Interviewer: This nanobody covers a patch of helices and a loop, mixing charged and nonpolar side chains, on a CdiI immunity protein domain-containing protein from Streptomyces.

The target sequence is MPHLSSDESVRNFFECFLGVEFVDDIDKFRPNIVRRDKRKGDVVRDTPLARHVREALEYLLRERPVTAEQWGQLTHVFFYEEDRLYAYLQDLYDYFYADRKEPPVAPDPEAPPPEKFW

The starting nanobody is QVQLVESGGGLVQTGGSLRLSCAASGRTSSILAMGWFRQAPGKEREFVSSILWKYGATFYANSVKGRFTISRDNAKNTVYLQMNSLKAEDTAVYYCAARTRGGFNIDSPESYQYWGQGTQVTVSS

Backbone model:
């Protein structure tokens, strides 16, 4: 488990995705969170999984307890800057729980680091 | 090591239902996900459905969404596939698979390290 595991909300977030390639499977994961209703459109499911993911994302976005370096070590998705990481996490929250229609866009693994790391 | 044993296959008419089971034994504490693949004669093995072990997130191939339901009983180390509204194109050998390592897409056969022997499902008109 990651060294962040003592924080229950962070641990729950990562455990919800255990065994899922984070970048490539987000659109396949979304149906676990949201169902389509003919009358109401997209509706967030009332399940322990959907509640755990929501609470963990809200905690992450509010408290920002994970650095971009720590995220890279855990996920192998490298944002380099914390503002980019948390912009991605906000897009993920919106894709699951608000109005975003497209999966969030992760960094290109082939892109060079941002200029400020020179 | 993990051993997987499927059961529940058989012959059924179009529109019918079957329930597949897959029991895992051995080093089952290492299981991250279990799922089902199928292979029709002359075709490549294709993803059907999978379920993450701890929190139960589910994944389905587009061809089976709304008709098939995957579930699990973690105490029995068993995964189930409820197949409803069966069609002739569902005819295949169904394989249970277990994933014990991350790093690949959930719907790729390469993501699964252990496989059962397969159980035949035949849907006749």
């Amino acid at each position: 488990m990651p060294h962040l595991s003592s924080d229950e909300s962070v641990r729950n977030f990562f455990e919800c995705f255990l065994g899922v390639e984070f970048v490539d499977d987000i659109d396949k994961f979304r149906p676990n969170i949201v169902r389509r209703d003919k009358r109401k459109g997209d509706v967030v499911r009332d399940t322990p999984l959907a509640r755990h993911v929501r609470e963990a994302l809200e905690y992450l976005l509010r408290e920002r307890p994970v650095t971009a370096e720590q995220w890279g070590q855990l996920t192998h998705v490298f944002f380099y800057e914390e503002d980019r990481l948390y912009a991605y996490l906000q897009d993920l929250y919106d894709y699951f729980y608000a109005d975003r229609k497209e999966p969030p866009v992760a960094p290109d693994p082939e892109a060079p680091p941002p200029e400020k790391f020179w | 090591q993990v051993q997987l044993v499927e059961s529940g296959g058989g012959l059924v008419q179009t529109g019918g239902s079957l329930r597949l089971s897959c029991a895992a034994s051995g080093r089952t504490s290492s299981i991250l996900a279990m799922g089902w693949f199928r292979q029709a004669p002359g075709k490549e093995r294709e993803f059907v459905s999978s379920i993450l072990w701890k929190y139960g997130a589910t994944f389905y191939a587009n061809s089976v969404k709304g008709r098939f339901t995957i579930s699990r009983d973690n105490a029995k180390n068993t995964v189930y596939l409820q197949m409803n509204s069966l069609k002739a194109e569902d005819t295949a050998v169904y394989y249970c698979a277990a994933r014990t390592r991350g790093g690949f897409n959930i719907d790729s056969p390469e993501s699964y390290q252990y496989w059962g022997q397969g159980t035949q499902v035949t849907v006749s008109s």

How does it sit there?

Designer: Numbering sequentially along each chain, CDR1 touches target L18, CDR2 stretches from E15 to F29 and N32, and CDR3 meets G19, D25 and K28. All structures and effects here are computed rather than measured, with effects based on a prediction model's assessment of the interface.

Interviewer: Each candidate makes substitutions in the best nanobody so far, the parent sequence. What does L32I/R101K/F104K do?

Designer: Predicted binding is improved, so this becomes the parent sequence. In CDR1, I32 keeps leucine's contact with target L18 and adds G19, perhaps because its branched shape suits that loop. In CDR3, position 101 makes no consistent contact either way, and 104 remains peripheral. No substitution can be credited alone.

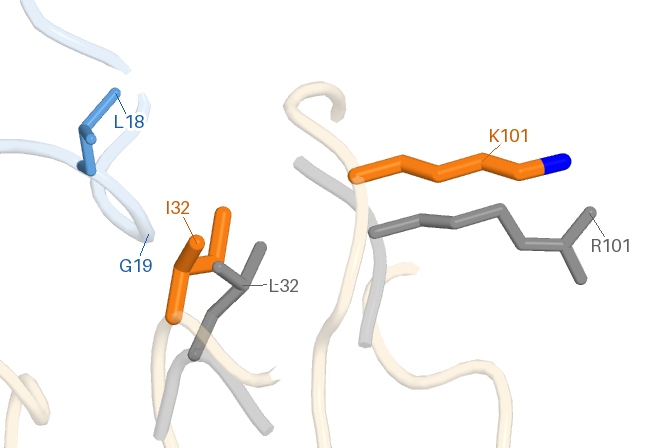
L32I and R101K are shown with target L18 and G19, with old side chains gray, new ones orange and target residues blue. Each close-up shows one of several predicted models, with close polar atoms joined by dashes; the text counts only contacts that most of the models share.

Interviewer: And K54L/D107E?

Designer: The predicted effect is strongly negative. In CDR2, leucine still lies against target E15 but cannot form lysine's salt bridge. In CDR3, E107 preserves the bridge to target K28, so the lost charge at 54 is the likelier cause.

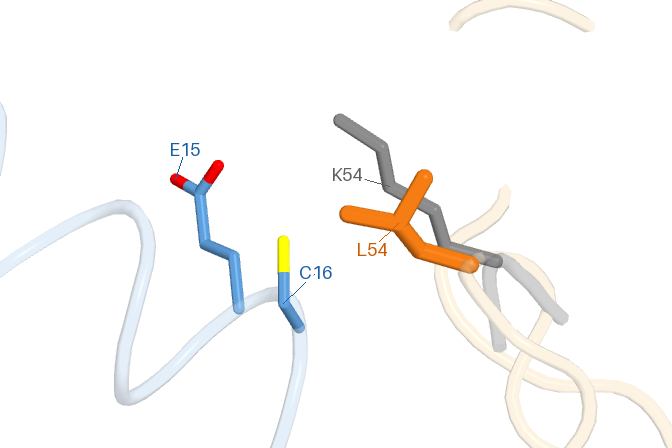
K54L is shown with target E15 and C16.

Interviewer: What about F59Y/G103V?

Designer: Predicted binding is sharply reduced. In CDR2, tyrosine retains phenylalanine's contacts with target K28 and F29 but loses V20. In CDR3, valine gives up glycine's marginal contact with target E21. The added hydroxyl may fit poorly, or the loop may need glycine's flexibility.

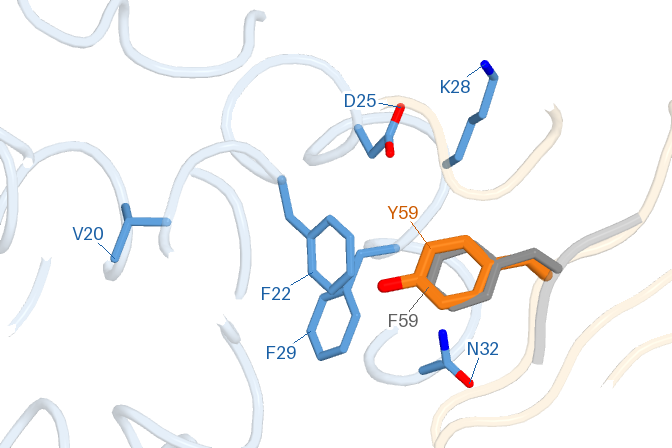
F59Y is shown with target V20, D25, K28, F29 and nearby residues.

Interviewer: How does A57V fare on its own?

Designer: It is predicted to be highly deleterious, and no reliable binding pose emerges. Alanine in CDR2 nestles against target F29 and N32, where there is probably no room for two more methyl groups.

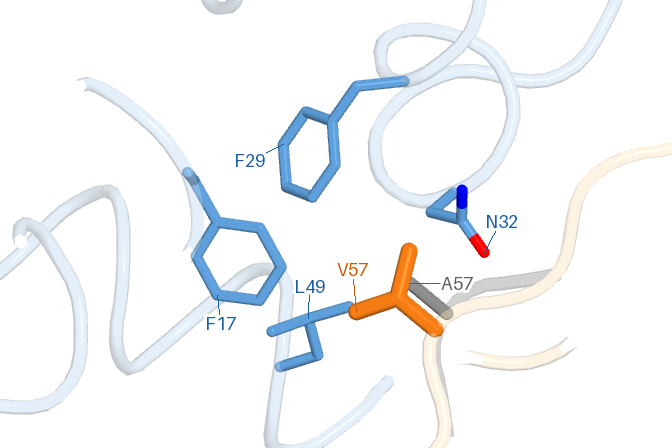
A57V is shown with target F17, F29, N32 and L49.

Interviewer: Staying in CDR2, what about Y55W/G56E?

Designer: Predicted binding is improved, and both substitutions carry forward. Tyrosine hydrogen-bonds to target E15 and rests against E15, C16, L49 and H52. Tryptophan gives up the bond, keeps the packing and also reaches P48. Position 56 only grazes target N32 either way, so the broader ring plausibly explains the gain, though it is not isolated.

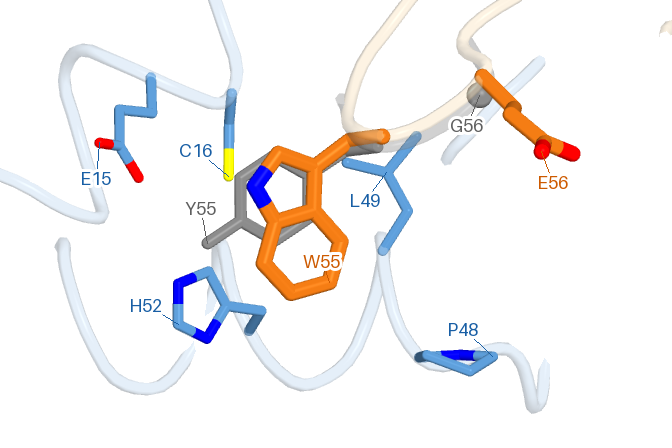
Y55W and G56E are shown with target E15, C16, P48, L49 and H52.

Interviewer: What does N105S do in CDR3?

Designer: This is predicted to be beneficial and joins the parent sequence. Asparagine leans on target D24, whereas serine hydrogen-bonds to D25 and K28. A short hydroxyl side chain, able to donate and accept, seems well matched to that charged pair. Binder L52 also gains contact with target G19.

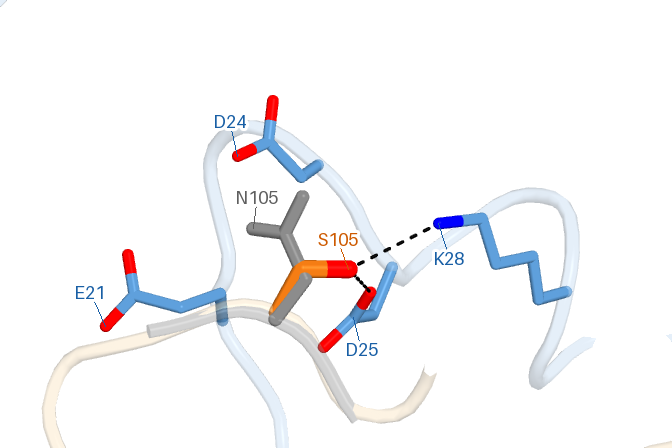
N105S is shown with target E21, D24, D25 and K28.

Interviewer: How about W55N/T58N/S105H?

Designer: The predicted effect is strongly negative. N55 bonds to the backbone of target C16, but of tryptophan's broad packing only L49 remains. In CDR2, N58 keeps the backbone hydrogen bond with target N32 and loses threonine's other one. H105 trades target D25 and K28 for a bond to D24. Any of these losses could contribute.

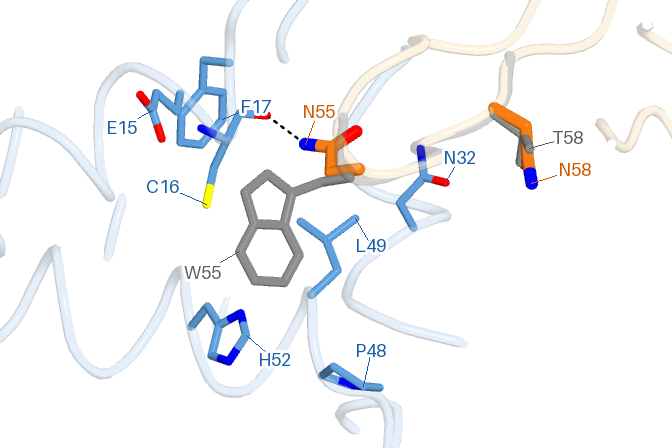
W55N and T58N are shown with target C16, N32, L49 and nearby residues.

Interviewer: And I32L/L52N/S105K?

Designer: Predicted binding is reduced. L32 touches target L18, as isoleucine does. In CDR2, N52 exchanges leucine's contact with target G19 for packing and a backbone bond at L18, and W55 gains a bond to E15. These apparently fail to compensate for the long lysine losing serine's hydrogen bonds.

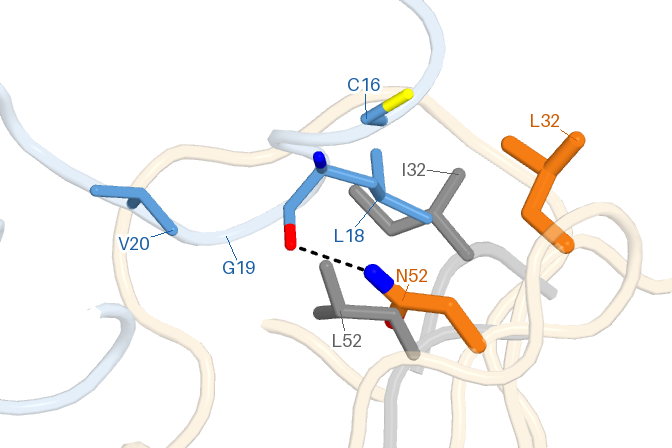
L52N and I32L are shown with target C16, L18, G19 and V20.

Interviewer: What happens with F59T/I106L?

Designer: The pair is predicted to be highly deleterious, leaving no trustworthy pose. In the parent sequence, F59 covers target K28 and F29, while I106 in CDR3 rests on D25 and bonds to it through the backbone. Threonine probably cannot replace the ring, though leucine's different shape may matter too.

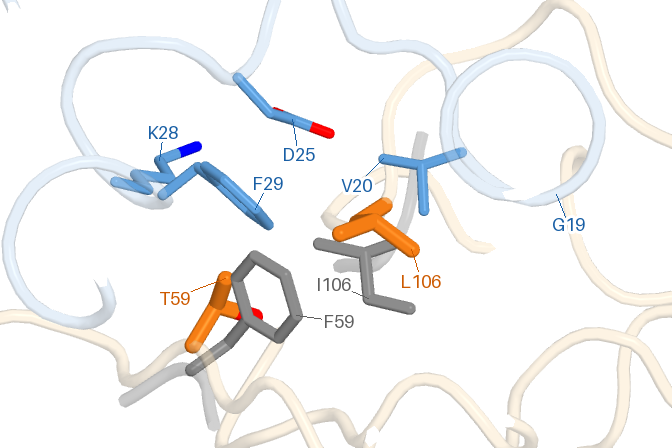
I106L and F59T are shown with target D25, K28, F29 and nearby residues.

Interviewer: What about I32K/W55Y/S105N?

Designer: Predicted binding is greatly reduced. K32 only skims target L18. Y55 bonds to target N12 but loses P48, and N105 loses serine's bonds to D25 and K28. Although I106 picks up target V20, the result fits the earlier preference for tryptophan and serine.

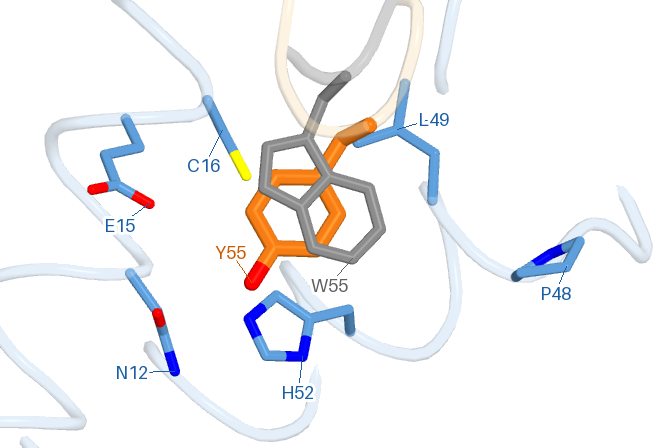
W55Y is shown with target N12, E15, P48 and nearby residues.

Interviewer: And I32K/G103I?

Designer: The predicted effect is strongly negative. Lysine keeps contact with target L18, but places a charge beside a nonpolar residue. I103 finds no lasting partner in place of glycine's faint contact with target E21. Binder L52 gains target F17, while S105 loses its bond to K28, perhaps because replacing glycine reshapes CDR3.

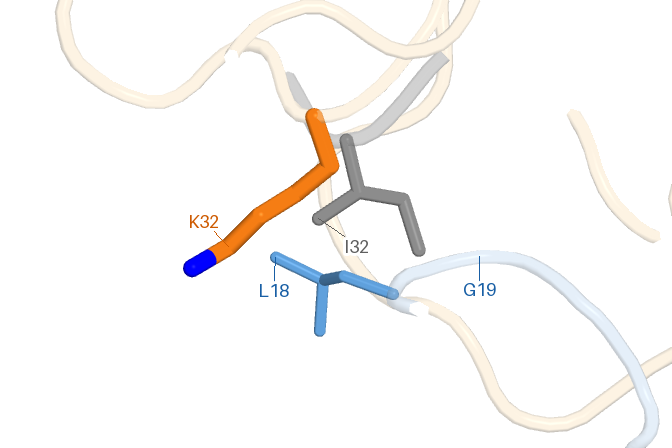
I32K is shown with target L18 and G19.

Interviewer: How does A57G/F59R/K104L fare?

Designer: Predicted binding is severely reduced, with no dependable pose. A57's methyl and F59's ring, which both contact target F29, are gone, and arginine would bring positive charge near target K28. These probably matter more than replacing K104, which only brushes target E21 and D25.

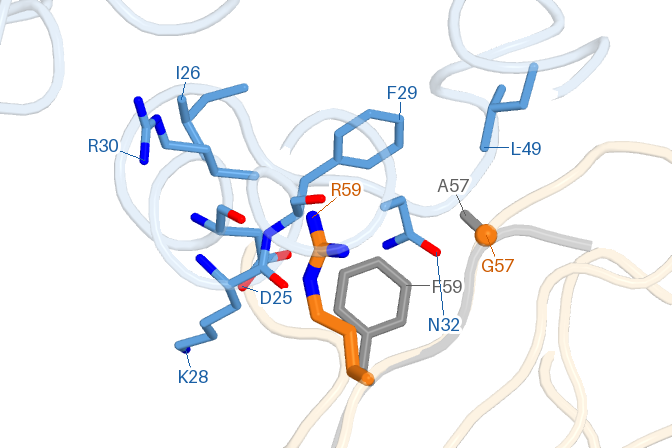
F59R and A57G, laid onto the parent sequence's pose, are shown with target K28, F29, N32 and nearby residues.

Interviewer: What does I32N/S105Y do?

Designer: It is predicted to be deleterious. Polar N32 in the binder hardly reaches target L18, and Y105 loses serine's bonds. W55 gains a bond to target E15, but L52 leaves G19 and I106 leaves D25, suggesting that the bulky ring displaces CDR3.

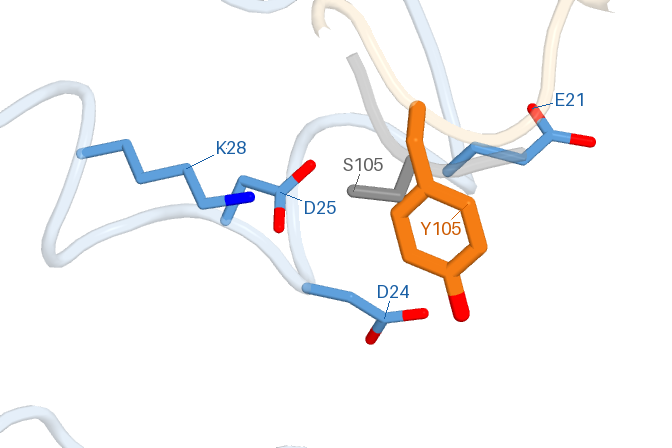
S105Y is shown with target E21, D24, D25 and K28.

Interviewer: And I106D/D107Y?

Designer: The predicted effect is strongly negative. D106 loses isoleucine's hold on target D25, plausibly through charge repulsion. Y107 lies against target D25 and K28, removing a like-charge pairing with the former but also the salt bridge to the latter. Binder L52 and R99 lose their respective packing and hydrogen bond at target G19, and S105 loses its bond to D25.

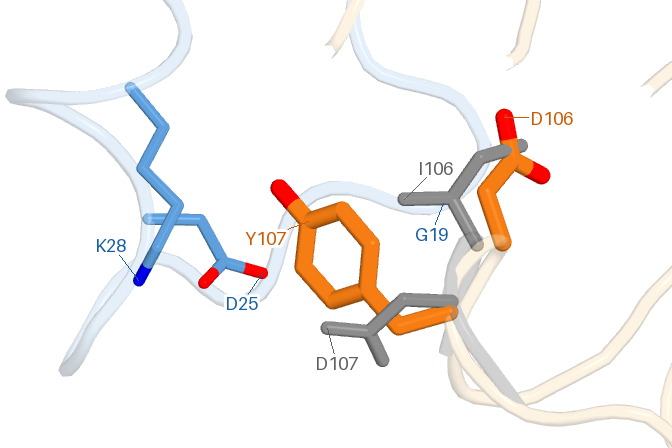
D107Y and I106D are shown with target G19, D25 and K28, with the old binder laid onto the new pose.

Interviewer: What about S105R/D107E?

Designer: Predicted binding is reduced. Arginine swaps serine's hydrogen bonds for contact with target D24 and brings its positive charge close to K28. E107 touches that lysine without aspartate's salt bridge. Since glutamate forms the bridge in an earlier candidate, arginine may be disturbing it.

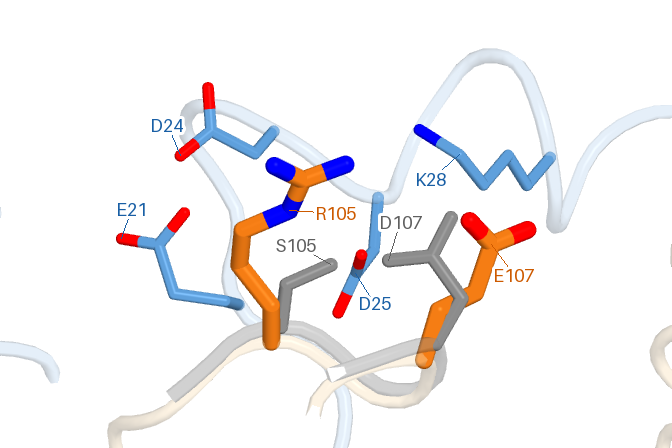
S105R and D107E are shown with target E21, D24, D25 and K28.

Interviewer: And G103H/I106Y/D107Q?

Designer: This is predicted to be highly deleterious. H103 stays peripheral, like glycine. Y106 still touches target D25 but loses the backbone bond, and neutral Q107 cannot form a salt bridge with target K28. Binder S105 also loses its bond to K28, and L52 leaves target G19. The damage seems distributed.

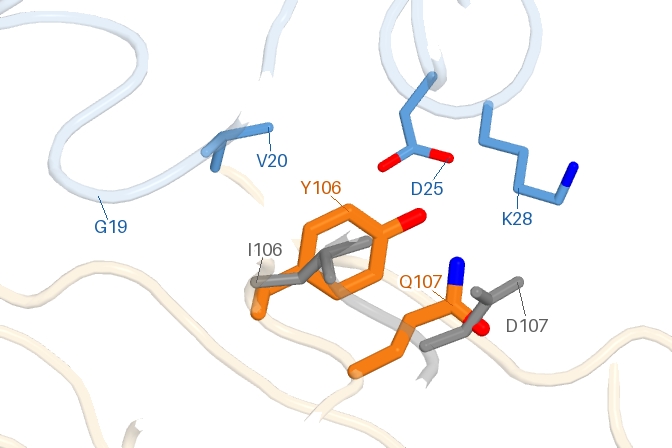
I106Y and D107Q are shown with target G19, V20, D25 and K28.

Interviewer: Which design comes out best overall?

Designer: The one carrying L32I/Y55W/G56E/R101K/F104K/N105S. Its predicted binding is greatly improved over the start, and its interface is modelled with confidence.

Its sequence is QVQLVESGGGLVQTGGSLRLSCAASGRTSSIIAMGWFRQAPGKEREFVSSILWKWEATFYANSVKGRFTISRDNAKNTVYLQMNSLKAEDTAVYYCAARTKGGKSIDSPESYQYWGQGTQVTVSS

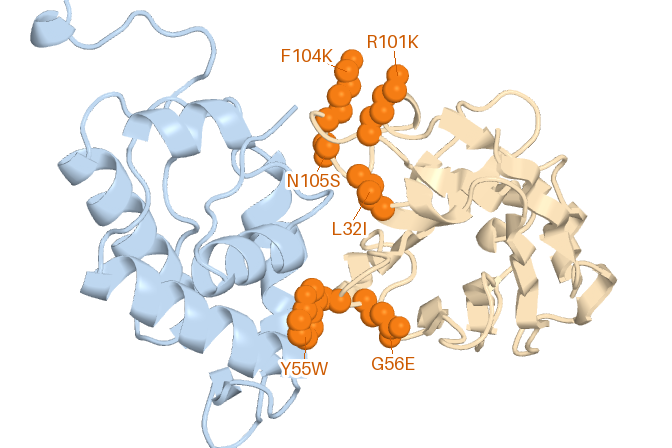
The whole final complex is shown with the target pale blue, the binder pale orange and side chains that differ from the start as orange spheres.

Interviewer: So what does this target want from a binder?

Designer: In CDR1 and CDR2, the predictions favor nonpolar side chains at 32 and 52 against target L18 and G19, lysine at 54 beside E15, and tryptophan at 55 across C16, P48, L49 and H52. They favor small A57 and aromatic F59 against target F29, with T58 bonding to N32.

In CDR3, they favor serine at 105 between target D25 and K28, isoleucine at 106 against D25, and aspartate at 107 paired with K28. R99 bonds to the backbone of target G19, though no candidate varies it.

The predictions argue against extra bulk at 57 or 105, polar side chains at 32, replacing F59 or G103, and removing the charge at 54 or 107. Only A57V and N105S are isolated, so the other preferences are inferred from combined substitutions.